Q: The target is a carboxymuconolactone decarboxylase family protein from bacteria: MSKTENGEKILSILNPGAAEQVKALLNDIAPDFAKIFVEFPFGTIYARENLDLRSREIATLAALVTKGTAPGEIKTHIVCALNAGLTREEIVEIIMQMAVYAGFPEAISGLALAKEVFTELDAQ

The starting nanobody, numbered sequentially along its chain, is: QVQLQESGGGTVQPGGSLKLSCSAAPELNFSDYSVGWFRQAPGQEREFVAGIQQPLNLMYYADSVKGRFTISRDNAMNAVYLQMNSVKAEDTAVYYCAADSLEGWFLFALATAYWGQGTQVTVSS

Co-folded model of the target and the binder:
Amino acid sequence: MSKTENGEKILSILNPGAAEQVKALLNDIAPDFAKIFVEFPFGTIYARENLDLRSREIATLAALVTKGTAPGEIKTHIVCALNAGLTREEIVEIIMQMAVYAGFPEAISGLALAKEVFTELDAQ
Amino acid sequence: QVQLQESGGGTVQPGGSLKLSCSAAPELNFSDYSVGWFRQAPGQEREFVAGIQQPLNLMYYADSVKGRFTISRDNAMNAVYLQMNSVKAEDTAVYYCAADSLEGWFLFALATAYWGQGTQVTVSS
Repeated sequence: MSKTENGEKILSILNPGAAEQVKALLNDIAPDFAKIFVEFPFGTIYARENLDLRSREIATLAALVTKGTAPGEIKTHIVCALNAGLTREEIVEIIMQMAVYAGFPEAISGLALAKEVFTELDAQ
Repeated sequence: QVQLQESGGGTVQPGGSLKLSCSAAPELNFSDYSVGWFRQAPGQEREFVAGIQQPLNLMYYADSVKGRFTISRDNAMNAVYLQMNSVKAEDTAVYYCAADSLEGWFLFALATAYWGQGTQVTVSS
């Protein structure tokens, strides 16, 4: 399978509709970047078989919460983590652990974002 | 539970025009949300049509409708619209309005969005 096909398959599991939306948002100004968004993170890195999707989302959440600069991506990857089979309790544990290695402000901000996601899912 | 309500659906000839409207429950202020339109034909998955991204208010469209459909938002009326021009047979579907409750998303998050019940658009000769 091509990198594009692999990336679309993985995205359909983790974040359905994301590939179509990224294309719709960026295709008029950065069409190559919209393709790269699918092919590289998902079709190349996430597609490598020595680490499963569940474990990849754990690592991704840890990195994003530690950086703290992309709250939209933190929320997105909380949903991806649920779709990869993590429980809400596991997601909370991952974020709490970042108080040790990133700091209390990063962990509290991440937990607030998780609460927002869970509240919205429960409102459905 | 209906938090969004679509209207304006109906039957239209190929090449014709139709305008869809979406209203929200009183406590949902569209100016604070990313909003969009999705559609679903029988036996198909729901697909993205058009969106307005929050907070930049960027309008974006699926390739299949770009140049033919226009999404807009009227914050004073708390309404979202989809102007459908030059319609085709493949535009036949139930059209759903959606509001993404996750502030700051660049991508419309299907799992956490509020949805309406849908309005039927039928393109027939």

A: All structures and outcomes here are computed, not measured in experiments.

Q: The first round makes p.Ala109Val in the binder's CDR3, where alanine has no steady target contact. Is the target predicted to be bound less tightly?

A: No, more tightly, and the change is kept. Val109 packs against target Thr76 and Val79. Its two extra methyl groups probably reach a nonpolar patch on the helix that alanine is too short to cover.

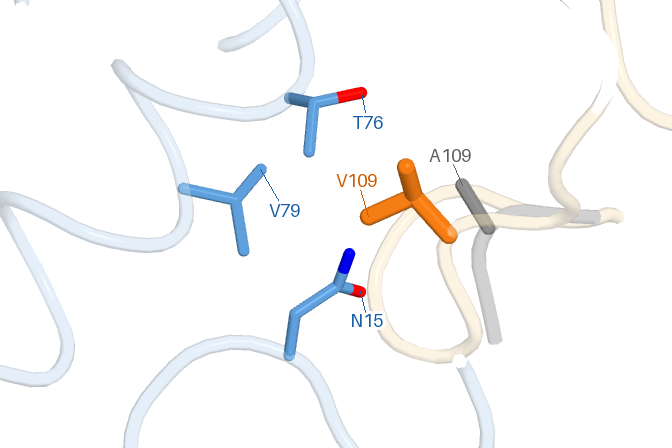
The p.Ala109Val change, with the old side chain gray, the new one orange, and target Asn15, Thr76 and Val79 blue. Each close-up shows one of several predicted models, with close polar atoms joined by dashes; the text follows the consensus of the predictions, so the two can differ.

Q: Next come p.Leu56Glu in CDR2 and p.Leu110Phe in CDR3. Leu56 has no lasting contact, while Leu110 rests on target Pro16. Does the pair strengthen predicted binding?

A: Yes, and both carry forward. Phe110 covers target Pro16 and Gly17, while Glu56 finds no partner. In the binder's framework, Phe38 now meets target Gln21, and Phe48 gains a backbone hydrogen bond to target Glu20. A flat ring may suit the proline–glycine loop, though neither change is tested alone.

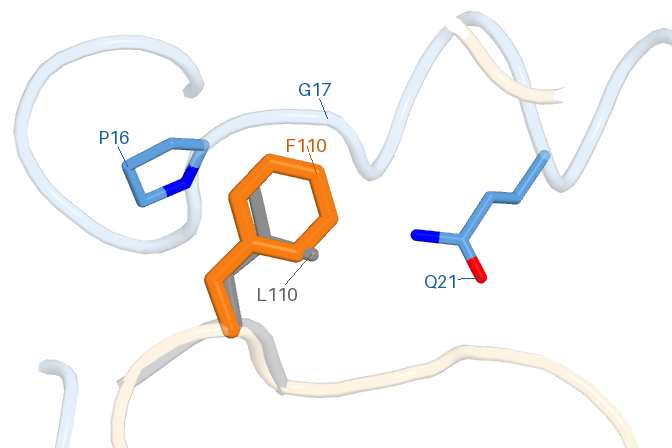
The p.Leu110Phe change beside target Pro16, Gly17 and Gln21.

Q: Now p.Tyr60Leu in CDR2 joins p.Ser101Thr, p.Leu107Gly and p.Phe108Ala in CDR3. Tyr60 lies against target Ala24 and Leu25, Ser101 grazes target Lys75 and Glu120, and Leu107 meets target Gln21 and Val22. Phe108 holds that same Gln21 through packing and a backbone hydrogen bond. Could these boost affinity?

A: No, predicted binding falls sharply, so they are dropped. The variant cannot be placed reliably on the target, leaving its contacts unknown. Stripping two large side chains from around target Gln21 is a plausible cause, and glycine may also loosen the loop.

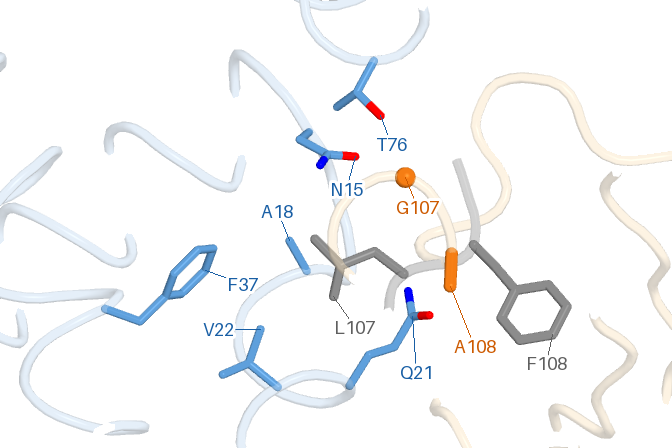
The p.Leu107Gly and p.Phe108Ala changes laid onto the earlier pose, near target Gln21 and Val22.

Q: Take p.Phe30Leu in CDR1, p.Gln53Asp in CDR2, p.Phe110Ile and p.Ala111Pro. The first two positions lack steady contacts, Phe110 covers target Pro16 and Gly17, and Ala111 brushes target Val79, Leu121 and Gln124. Does the modelled association become less stable?

A: Yes, much less, and none is kept. Pro111 settles against target Val79, but Ile110 lets go of the target loop, and binder Phe38 loses target Gln21. Leu30 and Asp53 remain unengaged. The lost packing or proline's constraint on the CDR3 backbone could be responsible.

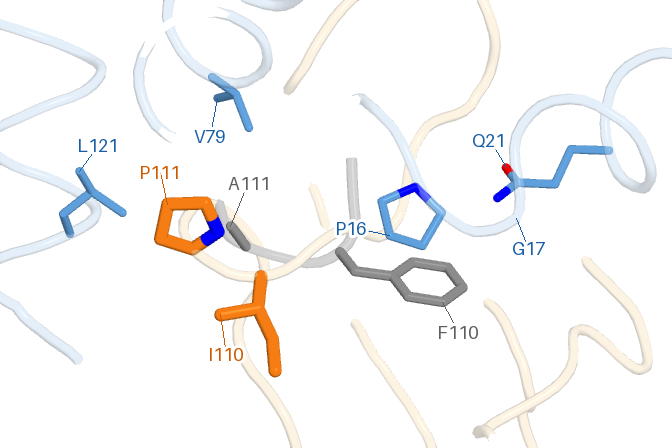
The p.Ala111Pro and p.Phe110Ile changes with target Pro16, Gly17, Val79 and Leu121.

Q: Another round combines p.Leu28Thr and p.Phe30Leu, at CDR1 positions without steady contacts, with p.Leu58Ile in CDR2 and p.Thr112Leu in CDR3. Leu58 skims target Leu25, and Thr112 sits against target Glu120 and Leu121. True or false: the set is predicted to favor binding.

A: True, and it becomes the best design so far. Leu112 nestles among target Val79, Val117 and Leu121. Ile58 still only skims target Leu25, and Thr28 and Leu30 have no steady partners. Matching leucine to a hydrophobic patch is an appealing explanation, but this round cannot apportion credit.

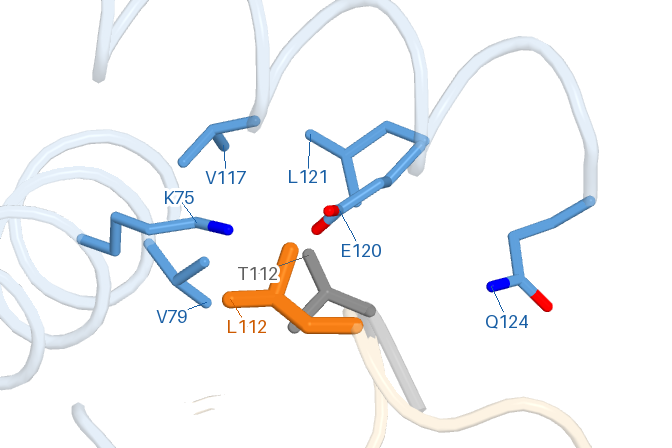
The p.Thr112Leu change among target Val79, Val117, Glu120 and Leu121.

Q: Consider p.Gly104Ser, p.Val109Ala, p.Phe110Val and p.Ala111Pro, all in CDR3. Gly104 has no regular partner, Val109 meets target Thr76 and Val79, Phe110 covers target Pro16 and Gly17, and Ala111 now has a backbone hydrogen bond to target Gln124. How does this compare with the best design so far?

A: It is predicted to bind far worse and is discarded. The pose shifts: Val110 takes over target Thr76 and Val79, Ala109 drifts toward target Pro16, and Pro111 occupies the patch around target Val117. Ser104 hydrogen-bonds to target Glu73 and Thr76, but framework contacts with target Glu20 and Gln21 disappear. The new contacts apparently do not repay the rearrangement.

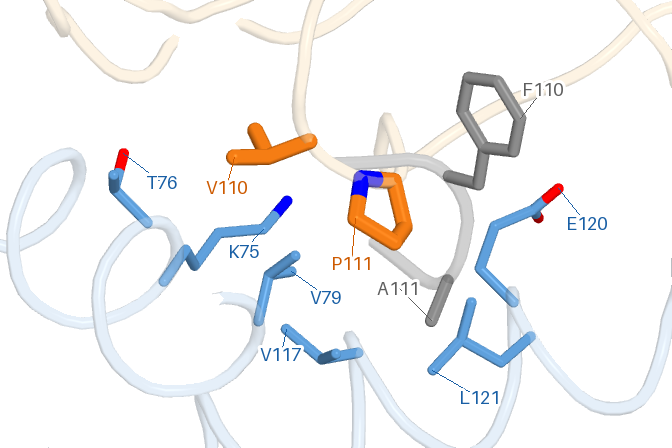
The p.Ala111Pro and p.Phe110Val changes near target Thr76, Val79 and Val117, with the old binder laid onto the new pose.

Q: In CDR2, Met59 makes no steady target contact. Will the target be held less tightly after p.Met59Arg?

A: No, about equally tightly in the prediction, so methionine stays. Arg59 finds no partner either, which probably explains why the added charge matters little.

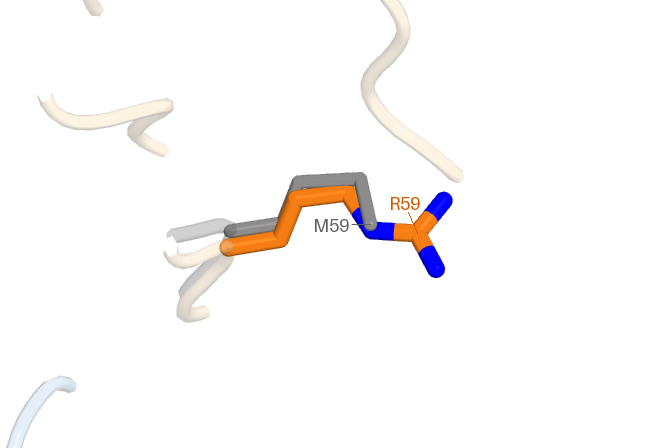
The p.Met59Arg change, with no target residue close enough to draw.

Q: What about p.Glu103Asn with p.Val109Leu in CDR3? Glu103 just reaches target Gly72, and Val109 presses on target Thr76 and Val79. Do they strengthen binding?

A: No, computed binding gets weaker, and both are dropped. Leu109 keeps target Thr76 but loses Val79, while Asn103 has no steady contact. Valine's compact, branched shape may fit this helix better, although the change at 103 could contribute.

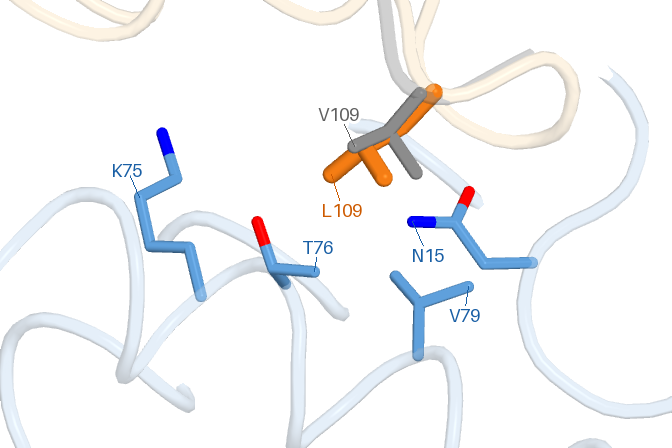
The p.Val109Leu change beside target Lys75, Thr76 and Val79.

Q: Binder Phe108 engages target Gln21, and Phe110 lies over target Pro16 and Gly17. Could p.Phe108Leu with p.Phe110Leu raise affinity?

A: No, it is expected to stay level, and the phenylalanines remain. Leu108 keeps only the backbone hydrogen bond, Leu110 keeps only target Pro16, and binder Phe38 loses target Gln21. Gains elsewhere may compensate: binder Phe48 meets target Glu20, binder Trp105 meets target Phe37, and binder Glu103 bonds backbone to backbone with target Gly72.

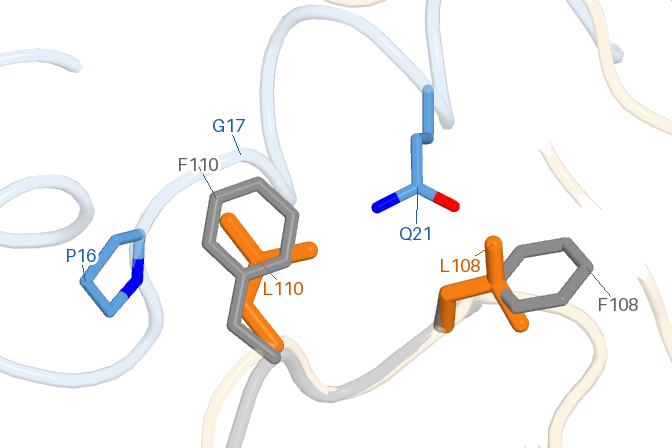
The p.Phe110Leu and p.Phe108Leu changes with target Pro16, Gly17 and Gln21.

Q: The next pair is p.Phe110Asn and p.Tyr114Leu in CDR3. Phe110 covers the same target loop, and Tyr114 lightly touches target Glu120. Is the complex predicted to be less stable?

A: Yes, so neither is adopted. Asn110 merely brushes target Pro16 and Gln21, and Leu114 has no lasting contact. A small polar amide is probably a poor cover for proline's nonpolar ring, though losing the tyrosine may also matter.

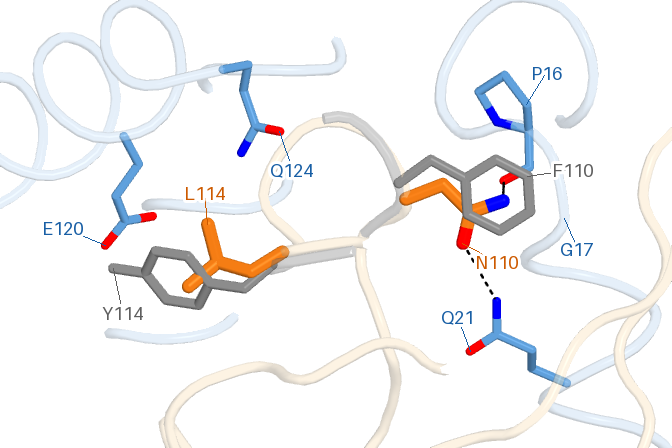
The p.Phe110Asn and p.Tyr114Leu changes near target Pro16, Gln21 and Glu120.

Q: This round has p.Glu56Asp, p.Glu103Gly, p.Phe110Val and p.Ala111Pro. Glu56 is unengaged, Glu103 grazes target Gly72, Phe110 rests on target Pro16 and Gly17, and Ala111 has its backbone bond to target Gln124. True or false: these would favor binding.

A: False; they are predicted to disfavor it strongly and are set aside. Pro111 keeps the bond and adds target Val79, but Val110 hardly reaches target Pro16. Asp56 and Gly103 lack steady partners. Binder Phe106 gains target Phe37, while binder Phe38 loses target Gln21. Each Pro111 variant also puts a beta-branched residue at 110, so either feature, or their combination, could be the problem.

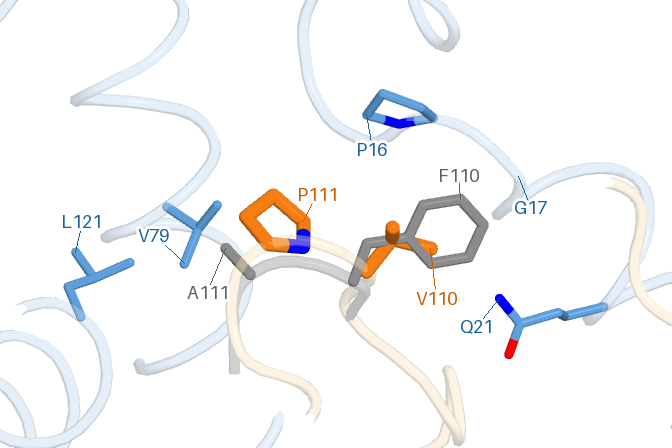
The p.Ala111Pro and p.Phe110Val changes beside target Pro16, Gly17 and Val79.

Q: Binder Leu112 sits among target Val79, Val117 and Leu121. Following p.Leu112Gln alone, how does the binder compare with the best design so far?

A: Its predicted binding is far worse, so leucine stays. Gln112 makes only glancing contact with those residues and with target Lys75, Glu120 and Gln124. This isolates position 112 as important, probably because a hydrophobic patch cannot replace the hydrogen bonds an amide makes with water.

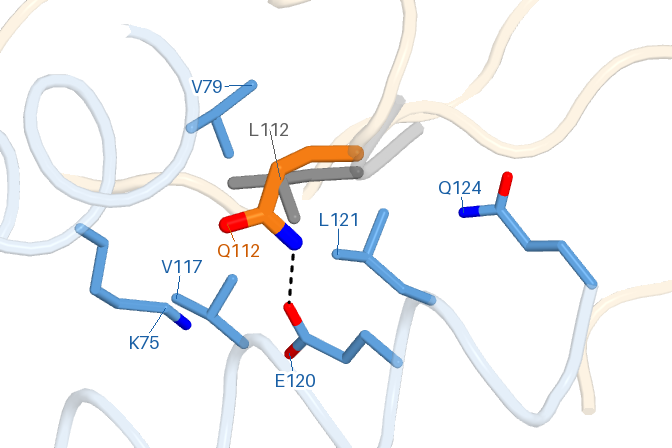
The p.Leu112Gln change among target Val79, Val117 and Leu121.

Q: Binder Tyr60 leans on target Ala24 and Leu25, and Trp105 in CDR3 on target Gly72 and Glu73. Will binding be looser after p.Tyr60Phe and p.Trp105His?

A: No, it is modelled as about equally tight, and the pair is not taken up. Phe60 preserves the packing, suggesting the hydroxyl is dispensable. His105 lies against target Gly72 and Thr76 and hydrogen-bonds to target Glu73 and Thr76, perhaps offsetting its smaller ring.

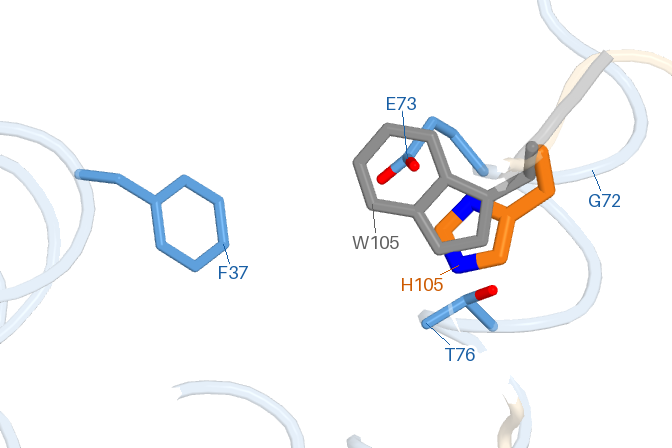
The p.Trp105His change with target Phe37, Gly72, Glu73 and Thr76.

Q: Binder Ala111 contributes a backbone hydrogen bond to target Gln124. Does p.Ala111Lys strengthen binding?

A: No, predicted binding stays about the same, and alanine is retained. Lys111 keeps that bond, touches target Val79 and hydrogen-bonds to target Asn83, while binder Asp63 gains a hydrogen bond to target Asn27. The cost of ordering and partly desolvating lysine may cancel these gains.

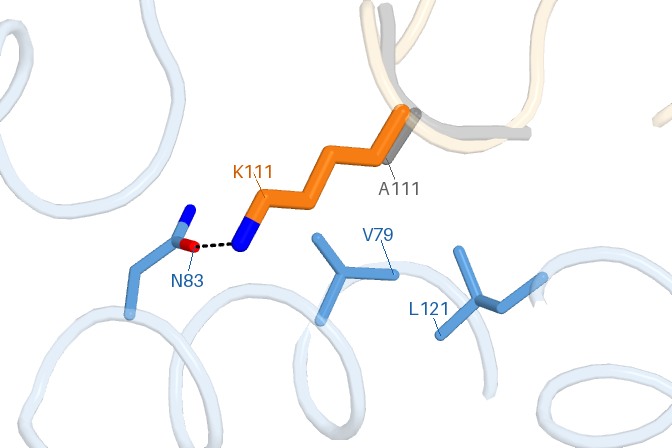
The p.Ala111Lys change near target Val79, Asn83 and Leu121.

Q: In CDR3, Phe106 rests against target Leu25. Could p.Phe106Tyr boost affinity?

A: No, computed affinity stays level, so Phe106 remains. Tyr106 makes the same contact, suggesting that the ring does the work and the hydroxyl adds little.

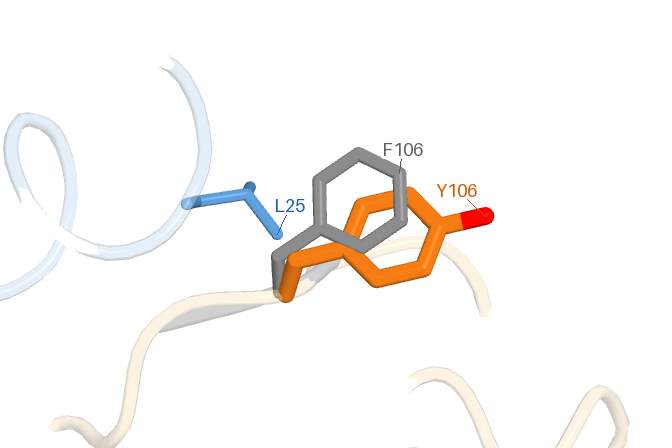
The p.Phe106Tyr change beside target Leu25.

Q: Binder Tyr60 meets target Ala24 and Leu25, and Leu107 meets target Gln21 and Val22. Do p.Tyr60Phe and p.Leu107Ile destabilize the association?

A: No, predicted stability is about the same, and neither carries forward. Both positions keep their partners, Ile107 adds target Ala18, and binder Asp63 hydrogen-bonds to target Asn27. The contacts do not explain why these additions bring no benefit.

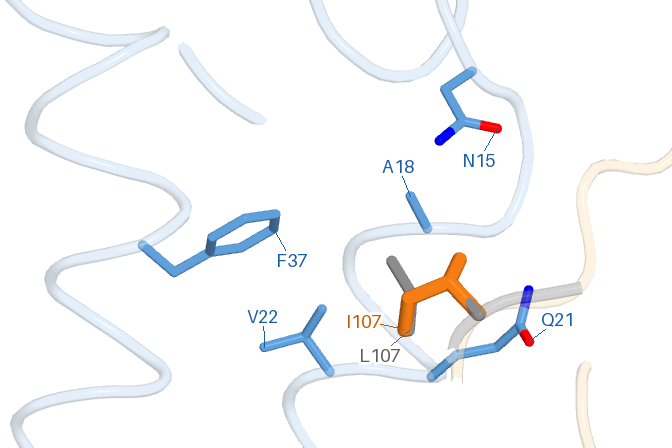
The p.Leu107Ile change with target Ala18, Gln21 and Val22.

Q: Which design is best overall?

A: The one from the fifth round, carrying p.Leu28Thr, p.Phe30Leu, p.Leu56Glu, p.Leu58Ile, p.Ala109Val, p.Leu110Phe and p.Thr112Leu: QVQLQESGGGTVQPGGSLKLSCSAAPETNLSDYSVGWFRQAPGQEREFVAGIQQPENIMYYADSVKGRFTISRDNAMNAVYLQMNSVKAEDTAVYYCAADSLEGWFLFVFALAYWGQGTQVTVSS

It is predicted to bind far better than the start, with moderate confidence in the modelled interface.

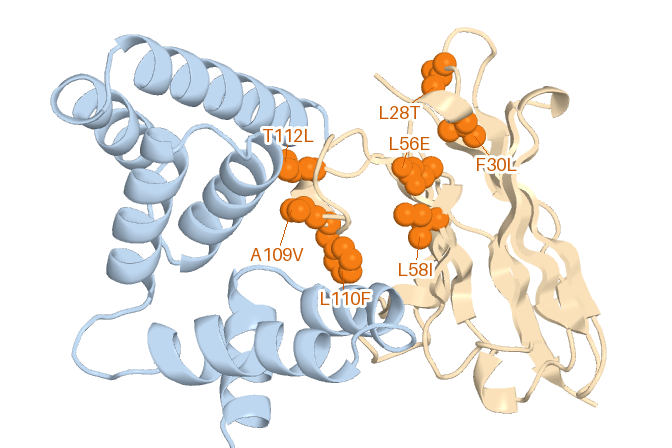
The whole final complex, with the target pale blue, the binder pale orange, and side chains that differ from the start as orange spheres.

Q: What does this target want from a binder?

A: The predictions favor well-fitted hydrophobic side chains in CDR3. The clearest cases, each supported by a lone change, are Val109 against target Thr76 and Val79, and Leu112 among target Val79, Val117 and Leu121. At binder position 110 they favor nonpolar cover for target Pro16, from phenylalanine or possibly leucine.

Along the target helix from Gln21 to Leu25, the favored designs keep aromatic rings at binder positions 60 and 106 and sizeable nonpolar residues at 107 and 108. The framework adds packing from Phe38 and Phe48 and a salt bridge from Asp63 to target Lys23.

The predictions argue against a polar residue at 112. Less certainly, because the changes come in groups, they argue against leucine at 109, asparagine at 110, stripping 107 and 108, and pairing Pro111 with valine or isoleucine at 110. Extra hydrogen bonds from positions 105 and 111 bring no predicted gain.